The target is the Lipocalin-like domain-containing protein of Jiulongibacter sediminis.

Target sequence: MPVLLSCSKAEIRNGLIGDWDYGYEIRERKADGSWDEWHTIQTYVLVPGVSFTTDGRLLYGGETSTACCTFKKYSLKDDVIKLQDLVSCPYVDCAYCDEWKVISLEDNVLILEKCDIIQEKYTRAQ

Starting minibinder sequence: GRAVDATYRDAAGRTREAAASQIADDLFIIFFPDAPLAIVRLSPDGRSARVLYPSSRTTVEVRADRISPDELRLTAPGVDITLRR

Modelled complex:
């Protein structure tokens, strides 16, 4: 009997859905594979956050990105965000990874690991 | 980290603002308004830099020109970024 994989989109966890402000903390994976210390970031200009919508859109600062090598959609399976609908540009080779890993989603703080290279913190927008 | 003023030339040739932070003497992080962040490491002689785009695992070598004690310009095909303290 084939098993219908019902509700995979309906199982996108409510915890991820919503608007997330940039948390201004980042760390990079070191050459030996361990993570560096968290670094606090200061900027004069606001760093836009991200949003995960119920219909699977990924937004940057409330809008769909038009930047090369970014994605317009997402889906979630377990702790992996699959990135979809790539923005490609002429003469740009988007040698990218298409997954973000949810490292932590506690106390309104989201930690995302991007491409095995960096981790960034976000805080839930009010 | 320390806030740095950043501007860049977008694909349409317009000068735009980006958010940036200097986290070491030779290391900057740049946040573009609608693009993935970049990490910039200056060479020891200060005449070039490596720009890493973690989201695509892409590294671009750029020319680094010290315009003034407070202003650094990074250029390569498709890259035109100015950092100012």
């Amino acid at each position: 009997m084939p098993v219908l994989l019902s509700c995979s989109k309906a199982e996108i966890r409510n915890g991820l859905i919503g608007d997330w402000d940039y948390g201004y903390e980042i760390r990079e994976r070191k050459a030996d594979g361990s993570w560096d210390e968290w670094h606090t970031i200061q900027t004069y200009v606001l760093v836009p956050g991200v949003s995960f919508t119920t219909d699977g859109r990924l937004l940057y600062g409330g809008e769909t990105s038009t930047a090369c090598c970014t994605f317009k959609k997402y889906s979630l399976k377990d702790d992996v965000i699959k990135l979809q609908d790539l923005v490609s540009c002429p003469y740009v080779d988007c040698a990218y990874c298409d997954e973000w890993k949810v490292i932590s989603l506690e106390d309104n703080v989201l930690i995302l690991e991007k491409c095995d290279i960096i981790q960034e913190k976000y805080t839930r927008a009010q | 980290g320390r806030a740095v003023d950043a501007t860049y030339r977008d694909a349409a040739g317009r000068t735009r603002e980006a958010a940036a932070s200097q986290i070491a003497d030779d290391l900057f992080i740049i946040f573009f308004p609608d693009a993935p962040l970049a990490i910039v490491r200056l060479s020891p002689d200060g005449r070039s830099a490596r720009v890493l785009y973690p989201s695509s695992r892409t590294t671009v070598e750029v020319r680094a020109d010290r315009i003034s004690p407070d202003e650094l310009r990074l250029t390569a095909p498709g890259v035109d970024i100015t950092l100012r303290r």

All structures and outcomes here are computed predictions of the binding interface, not measurements.

## Step 1: R2K+A19Q

On the matter of R2K+A19Q, predicted binding suffers badly. Binder A19 lies against target T43 and V45, while binder R2 only grazes target Q42. The variant cannot be placed reliably on the target. Glutamine may be too long for the space alanine fills, though neither replacement is tested alone. The starting design remains the parent sequence.

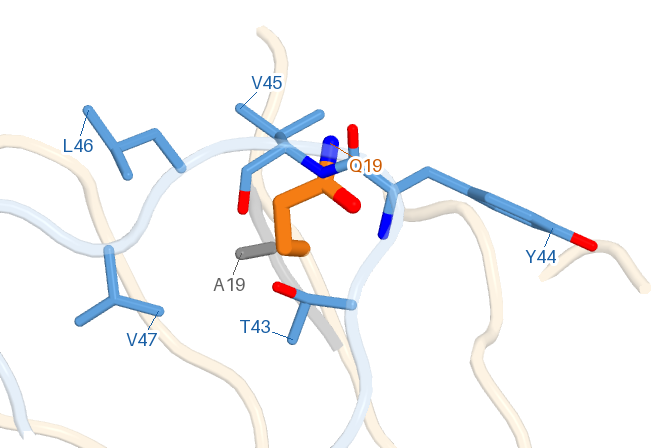
A19Q near target T43, Y44 and V45, with the variant laid onto the earlier pose; the old side chain is gray, the new one orange and the target's residues blue. Only one of the repeated predictions is pictured each time, with dashes for its possible hydrogen bonds; only those that persist from model to model count as bonds in the text.

## Step 2: V4E+F31L

For V4E+F31L, modelled binding is far lower, and the pair is discarded. Binder F31 nestles among target Y22, I41, T43 and V47, whereas binder V4 hardly reaches target Y44. No dependable binding mode emerges afterward. Leucine plausibly underfills this largely hydrophobic patch, but the new glutamate may also contribute.

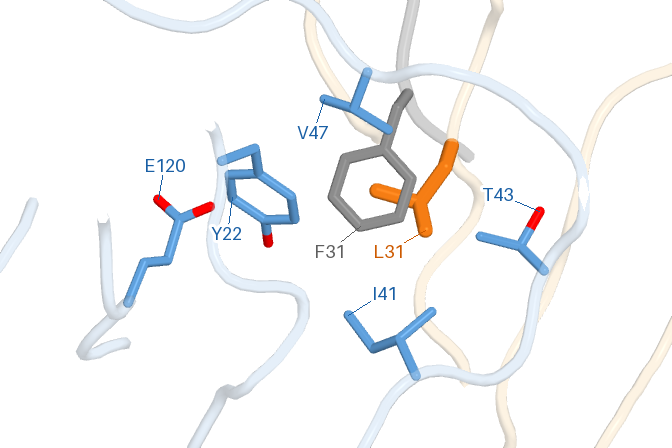
F31L among target Y22, I41, T43 and V47.

## Step 3: D34S+R57V

With the parent sequence as the baseline, D34S+R57V keeps predicted affinity about level and is not adopted. Binder V57 still touches target I117 but lacks arginine's salt bridge to target D116 and hydrogen bond to the C115 backbone. Binder position 34 keeps its backbone bond to target S65 and loses the one to A67. New contacts may compensate: binder I39 meets target E28, and binder S56 forms a backbone bond with target Y96.

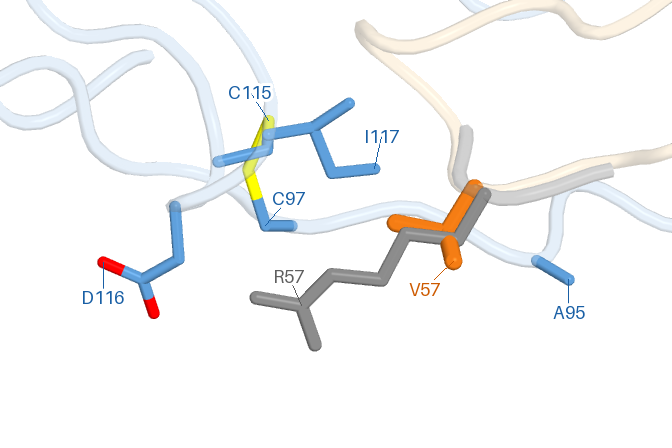
R57V beside target C115, D116 and I117.

## Step 4: A3I

Scoring A3I suggests poorer binding, so alanine stays. Binder A3 fits against target Q42, T43 and Y44, while isoleucine reaches only the latter two. Binder D5 also loses target Y44, and binder A19 and F31 lose target T43. The bulkier side chain seems to push its neighbors away from this target loop.

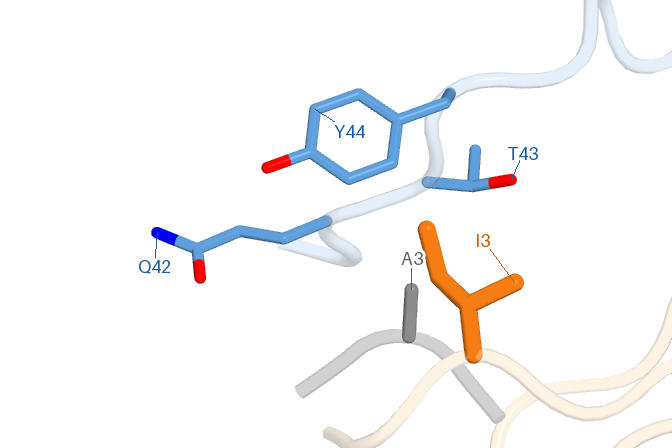
A3I beside target Q42, T43 and Y44.

## Step 5: P54V

With P54V, computed binding improves, and the replacement enters the parent sequence. Proline in this binder loop touches target I117 and I118; valine touches target C115 and I117. Elsewhere, binder I39 gains target E28 and I118, and binder R41 forms a salt bridge with target E28. Removing proline's backbone constraint may let the nearby strands settle while preserving a hydrophobic contact.

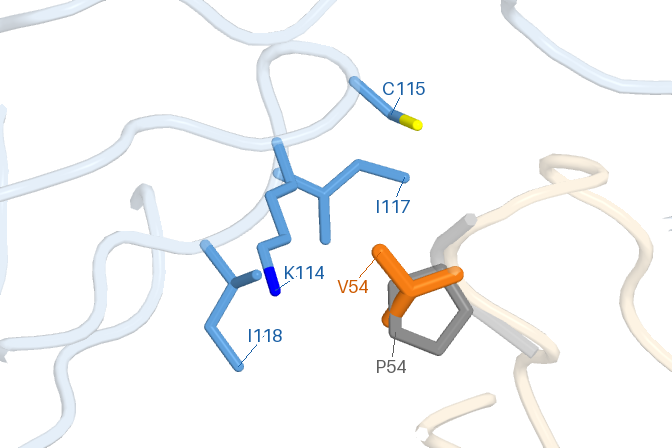
P54V beside target C115, I117 and I118.

## Step 6: G1T+R41N

For G1T+R41N, predicted binding is lower, and both are dropped. Binder T1, like glycine, hydrogen-bonds to the target T40 backbone, and it adds contact with target I41. Binder N41, shorter than arginine and neutral, gives up the salt bridge to target E28. That loss is a likely cause, though the pair does not isolate it.

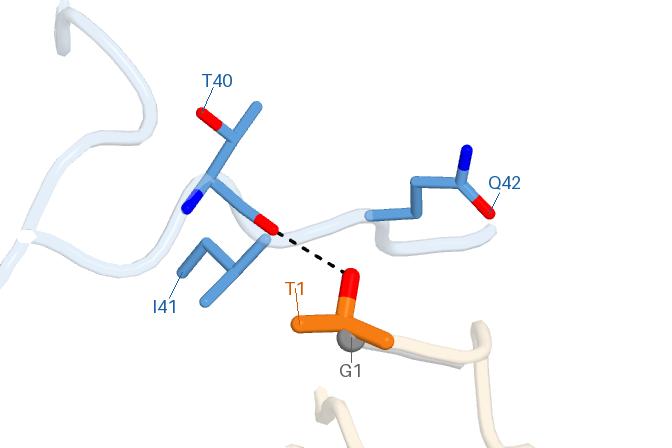
G1T beside target T40, I41 and Q42.

## Step 7: A3L+S55I

Relative to the parent sequence, A3L+S55I lowers expected affinity and is set aside. Binder L3 retains target Q42, T43 and Y44, binder I55 retains serine's backbone bond to target C97, and binder S56 gains target A95. The contacts do not explain the decline, although it again accompanies a larger residue at binder position 3.

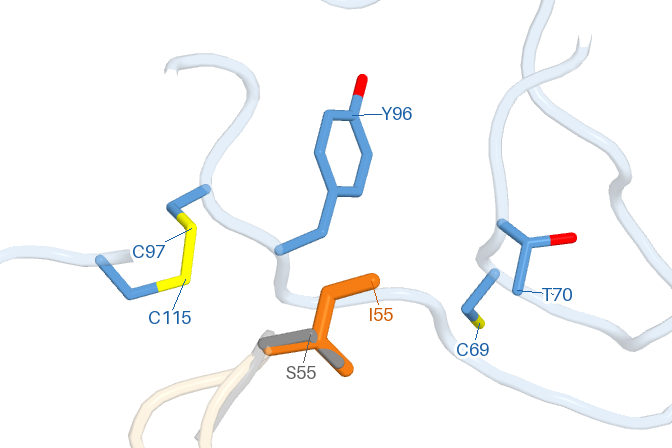
S55I near target C69, Y96 and C97.

## Step 8: A35H

Scoring A35H predicts better binding, and histidine is carried forward. Neither residue at this binder strand position holds a consistent target contact in this comparison. Binder I39 even loses target I118, and binder R57 no longer rests against target C115, so the contacts leave the gain unexplained.

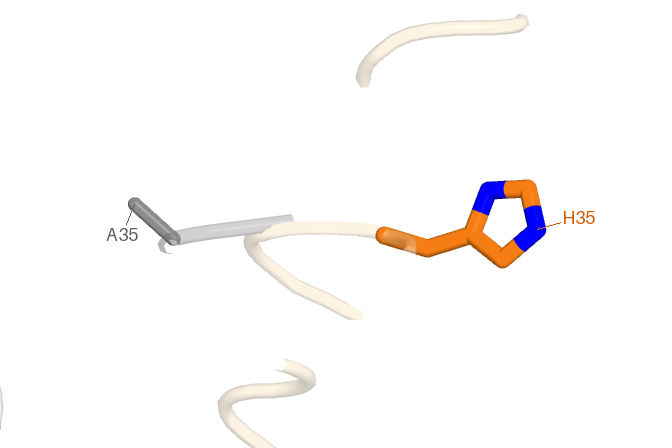
A35H, with the old binder laid onto the new pose and no target residue close enough to draw.

## Step 9: S55R

On the matter of S55R, modelled binding suffers, and serine stays. Binder S55 shares a backbone-to-backbone hydrogen bond with target C97. Arginine instead leans on target C69 and bonds to its backbone. The new contacts appear not to repay the loss of the C97 bond.

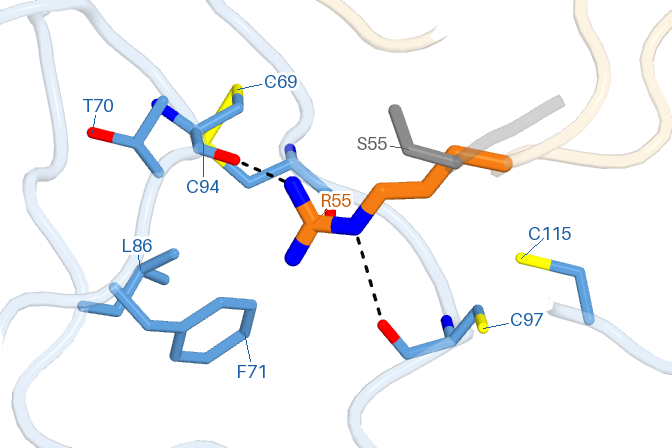
S55R near target C69, T70 and C97.

## Step 10: D34P+S55N

For D34P+S55N, computed binding is steady, and the parent sequence stands. Binder D34 by now only brushes target A67, whereas proline lies against target Y60 and A67. Binder N55 preserves the backbone bond to target C97, but binder L37 loses target I118. The gains and losses may cancel.

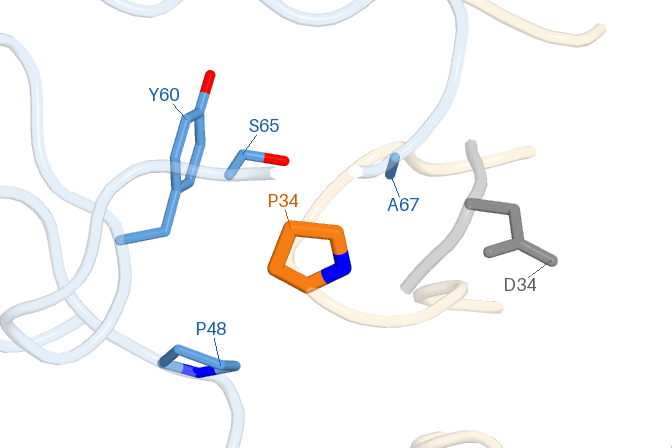
D34P near target Y60, S65 and A67, with the old binder laid onto the new pose.

## Step 11: S21V

Against the parent sequence, S21V sharply lowers predicted affinity and is rejected. Binder S21, on the second strand, touches target I41 and hydrogen-bonds to the backbone of target Q42. With valine, no trustworthy complex is found. Its branched, nonpolar side chain cannot make that bond, which suggests that this position needs a polar group.

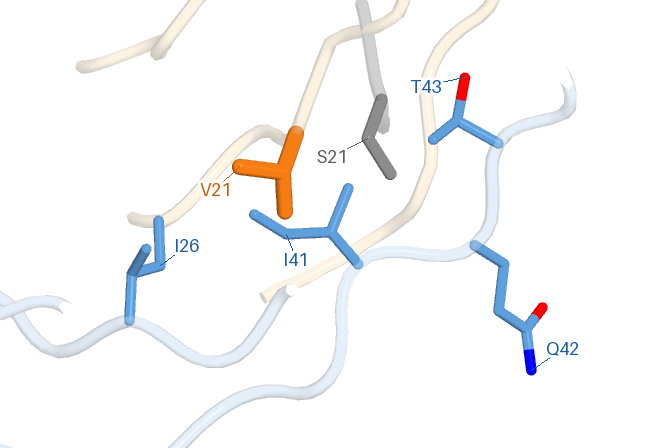
S21V near target I41, Q42 and T43.

## Step 12: S21D+L27R

Scoring S21D+L27R points to better predicted binding, and both join the parent sequence. Binder D21 keeps serine's contacts with target I41 and the Q42 backbone. Binder L27 has no lasting partner, but arginine reaches from the third strand to form salt bridges with target E28 and D36. The binder G1 backbone also bonds to target Q42, and binder R57 again rests against target C115. Charge pairing is an attractive explanation, though either replacement could contribute.

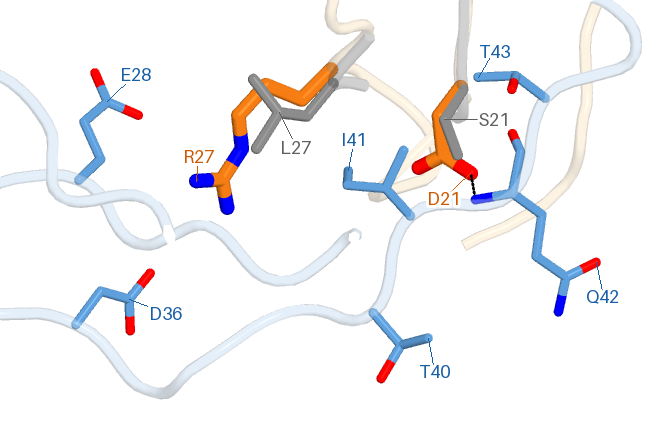
S21D+L27R with target E28, D36, I41 and Q42.

## Step 13: D5H+P36S

With D5H+P36S, expected binding improves, and the pair is kept. Binder H5, on the first strand, meets target Y44 as aspartate does. Binder position 36 trades a glancing contact with target T70 for one with Y96, and binder S55 and S56 now lie against target Y96. A ring may suit the target's Y44 better than a carboxylate, or losing proline may let the binder adjust; the effects are not separated.

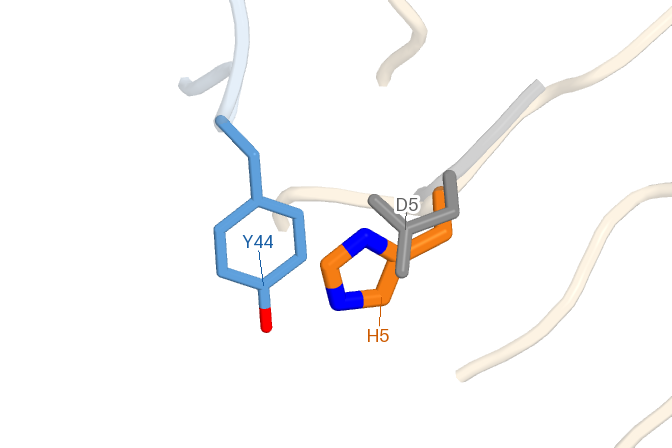
D5H beside target Y44.

## Step 14: H5I+S56V

For H5I+S56V, modelled binding is lower, and neither is retained. Binder positions 5 and 56 still touch target Y44 and Y96, respectively, but binder E17 and A19 both lose target V45. One or both branched side chains may shift the binder enough to loosen that edge of the interface.

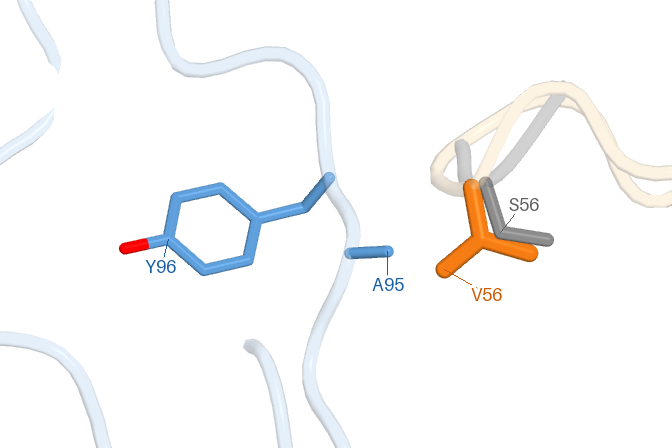
S56V beside target A95 and Y96.

## Step 15: H5Y

With the parent sequence as the baseline, H5Y leaves computed affinity about the same, so histidine stays. Either binder ring lies against target Y44, consistent with a flat side chain being useful here and tyrosine's extra size adding little.

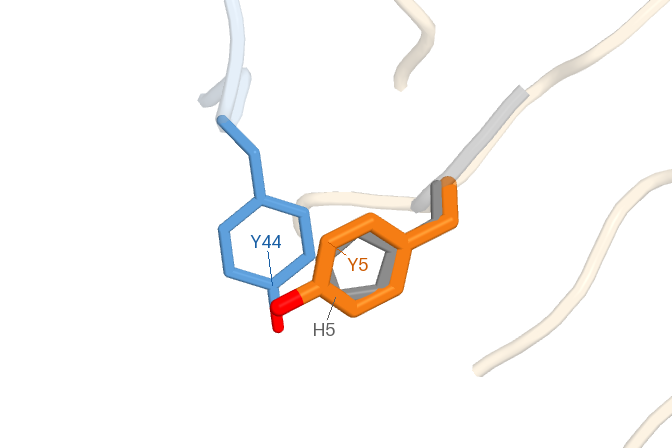
H5Y beside target Y44.

## Step 16: F31M+I39L

Scoring F31M+I39L predicts poorer binding, and the pair is dropped. Binder M31 keeps target Y22, I41 and V47 but loses T43. Binder L39 keeps target E28 and adds I118, yet binder R41 loses its salt bridge to E28, and binder G1 its bond to target Q42. Flexible methionine may be a poor substitute for the ring, or leucine may disturb the nearby charge pair.

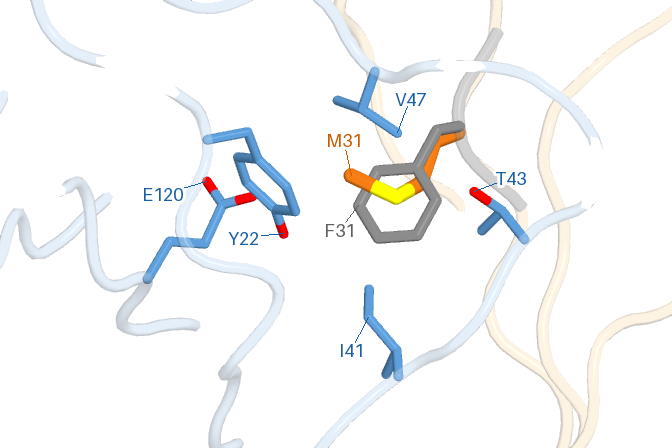
F31M among target Y22, I41, T43 and V47.

## Step 17: A20S+S55R

On the matter of A20S+S55R, predicted binding is essentially unaffected, and the parent sequence stands. Binder position 20 only skims target Q42 and T43 either way. Binder R55 adds target C69 while keeping Y96 and the backbone bond to C97, and binder S56 moves from target Y96 to A95. Survival of the C97 bond may explain the contrast with step 9.

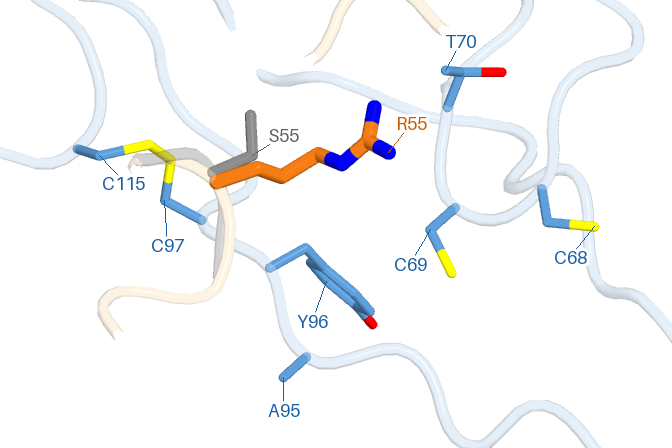
S55R near target C69, Y96 and C97.

## Step 18: L52M

For L52M, expected binding is steady, and leucine stays. Both side chains reach from the binder's fifth strand to target I117, which apparently accepts either hydrophobic partner.

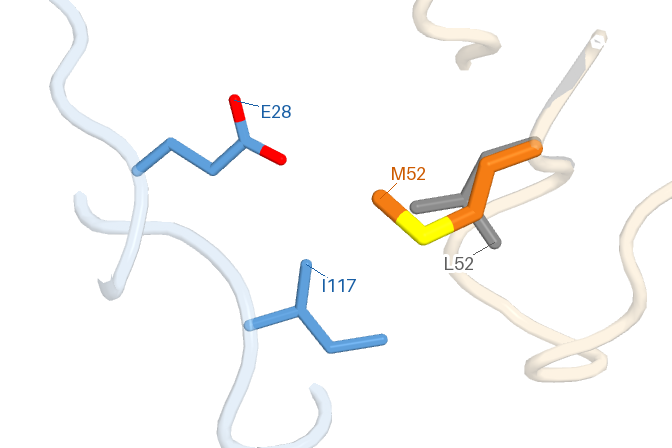
L52M near target E28 and I117.

## The resulting design

The best design carries D5H+S21D+L27R+A35H+P36S+P54V. It is predicted to bind far better than the starting design, with a confidently modelled interface.

Final sequence: GRAVHATYRDAAGRTREAAADQIADDRFIIFFPDHSLAIVRLSPDGRSARVLYVSSRTTVEVRADRISPDELRLTAPGVDITLRR

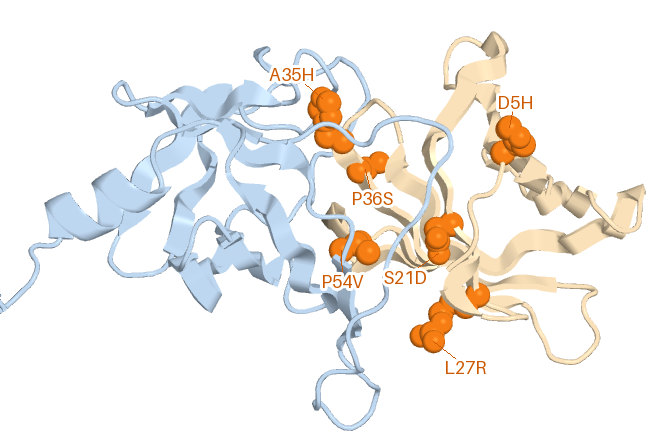
The whole final complex, with the target pale blue, the binder pale orange and side chains that differ from the start as orange spheres.

The predictions favor a close fit to the target loop from T40 to V47. On the binder, this means aromatic F31, small residues at positions 3 and 19, a hydrogen-bonding serine or aspartate at 21, and histidine or tyrosine at 5 facing target Y44. Several of these preferences rest on paired replacements and remain tentative.

Hydrophobic binder residues cover the target's isoleucines, with I29 on target I26 and L37, L52 and V54 over target I117 and I118. Binder arginines answer the acidic residues: R27 pairs with target E28 and D36, R41 with target E28, and R57 with target D116, although the last pairing appears dispensable. Binder S55 holds the backbone of target C97, and binder H35 meets target Y60 in the final model.

The predictions disfavor variants that add bulk at binder position 3 or 19, remove the ring at 31, place valine at 21, or give up either binder R41's salt bridge or the backbone bond to target C97.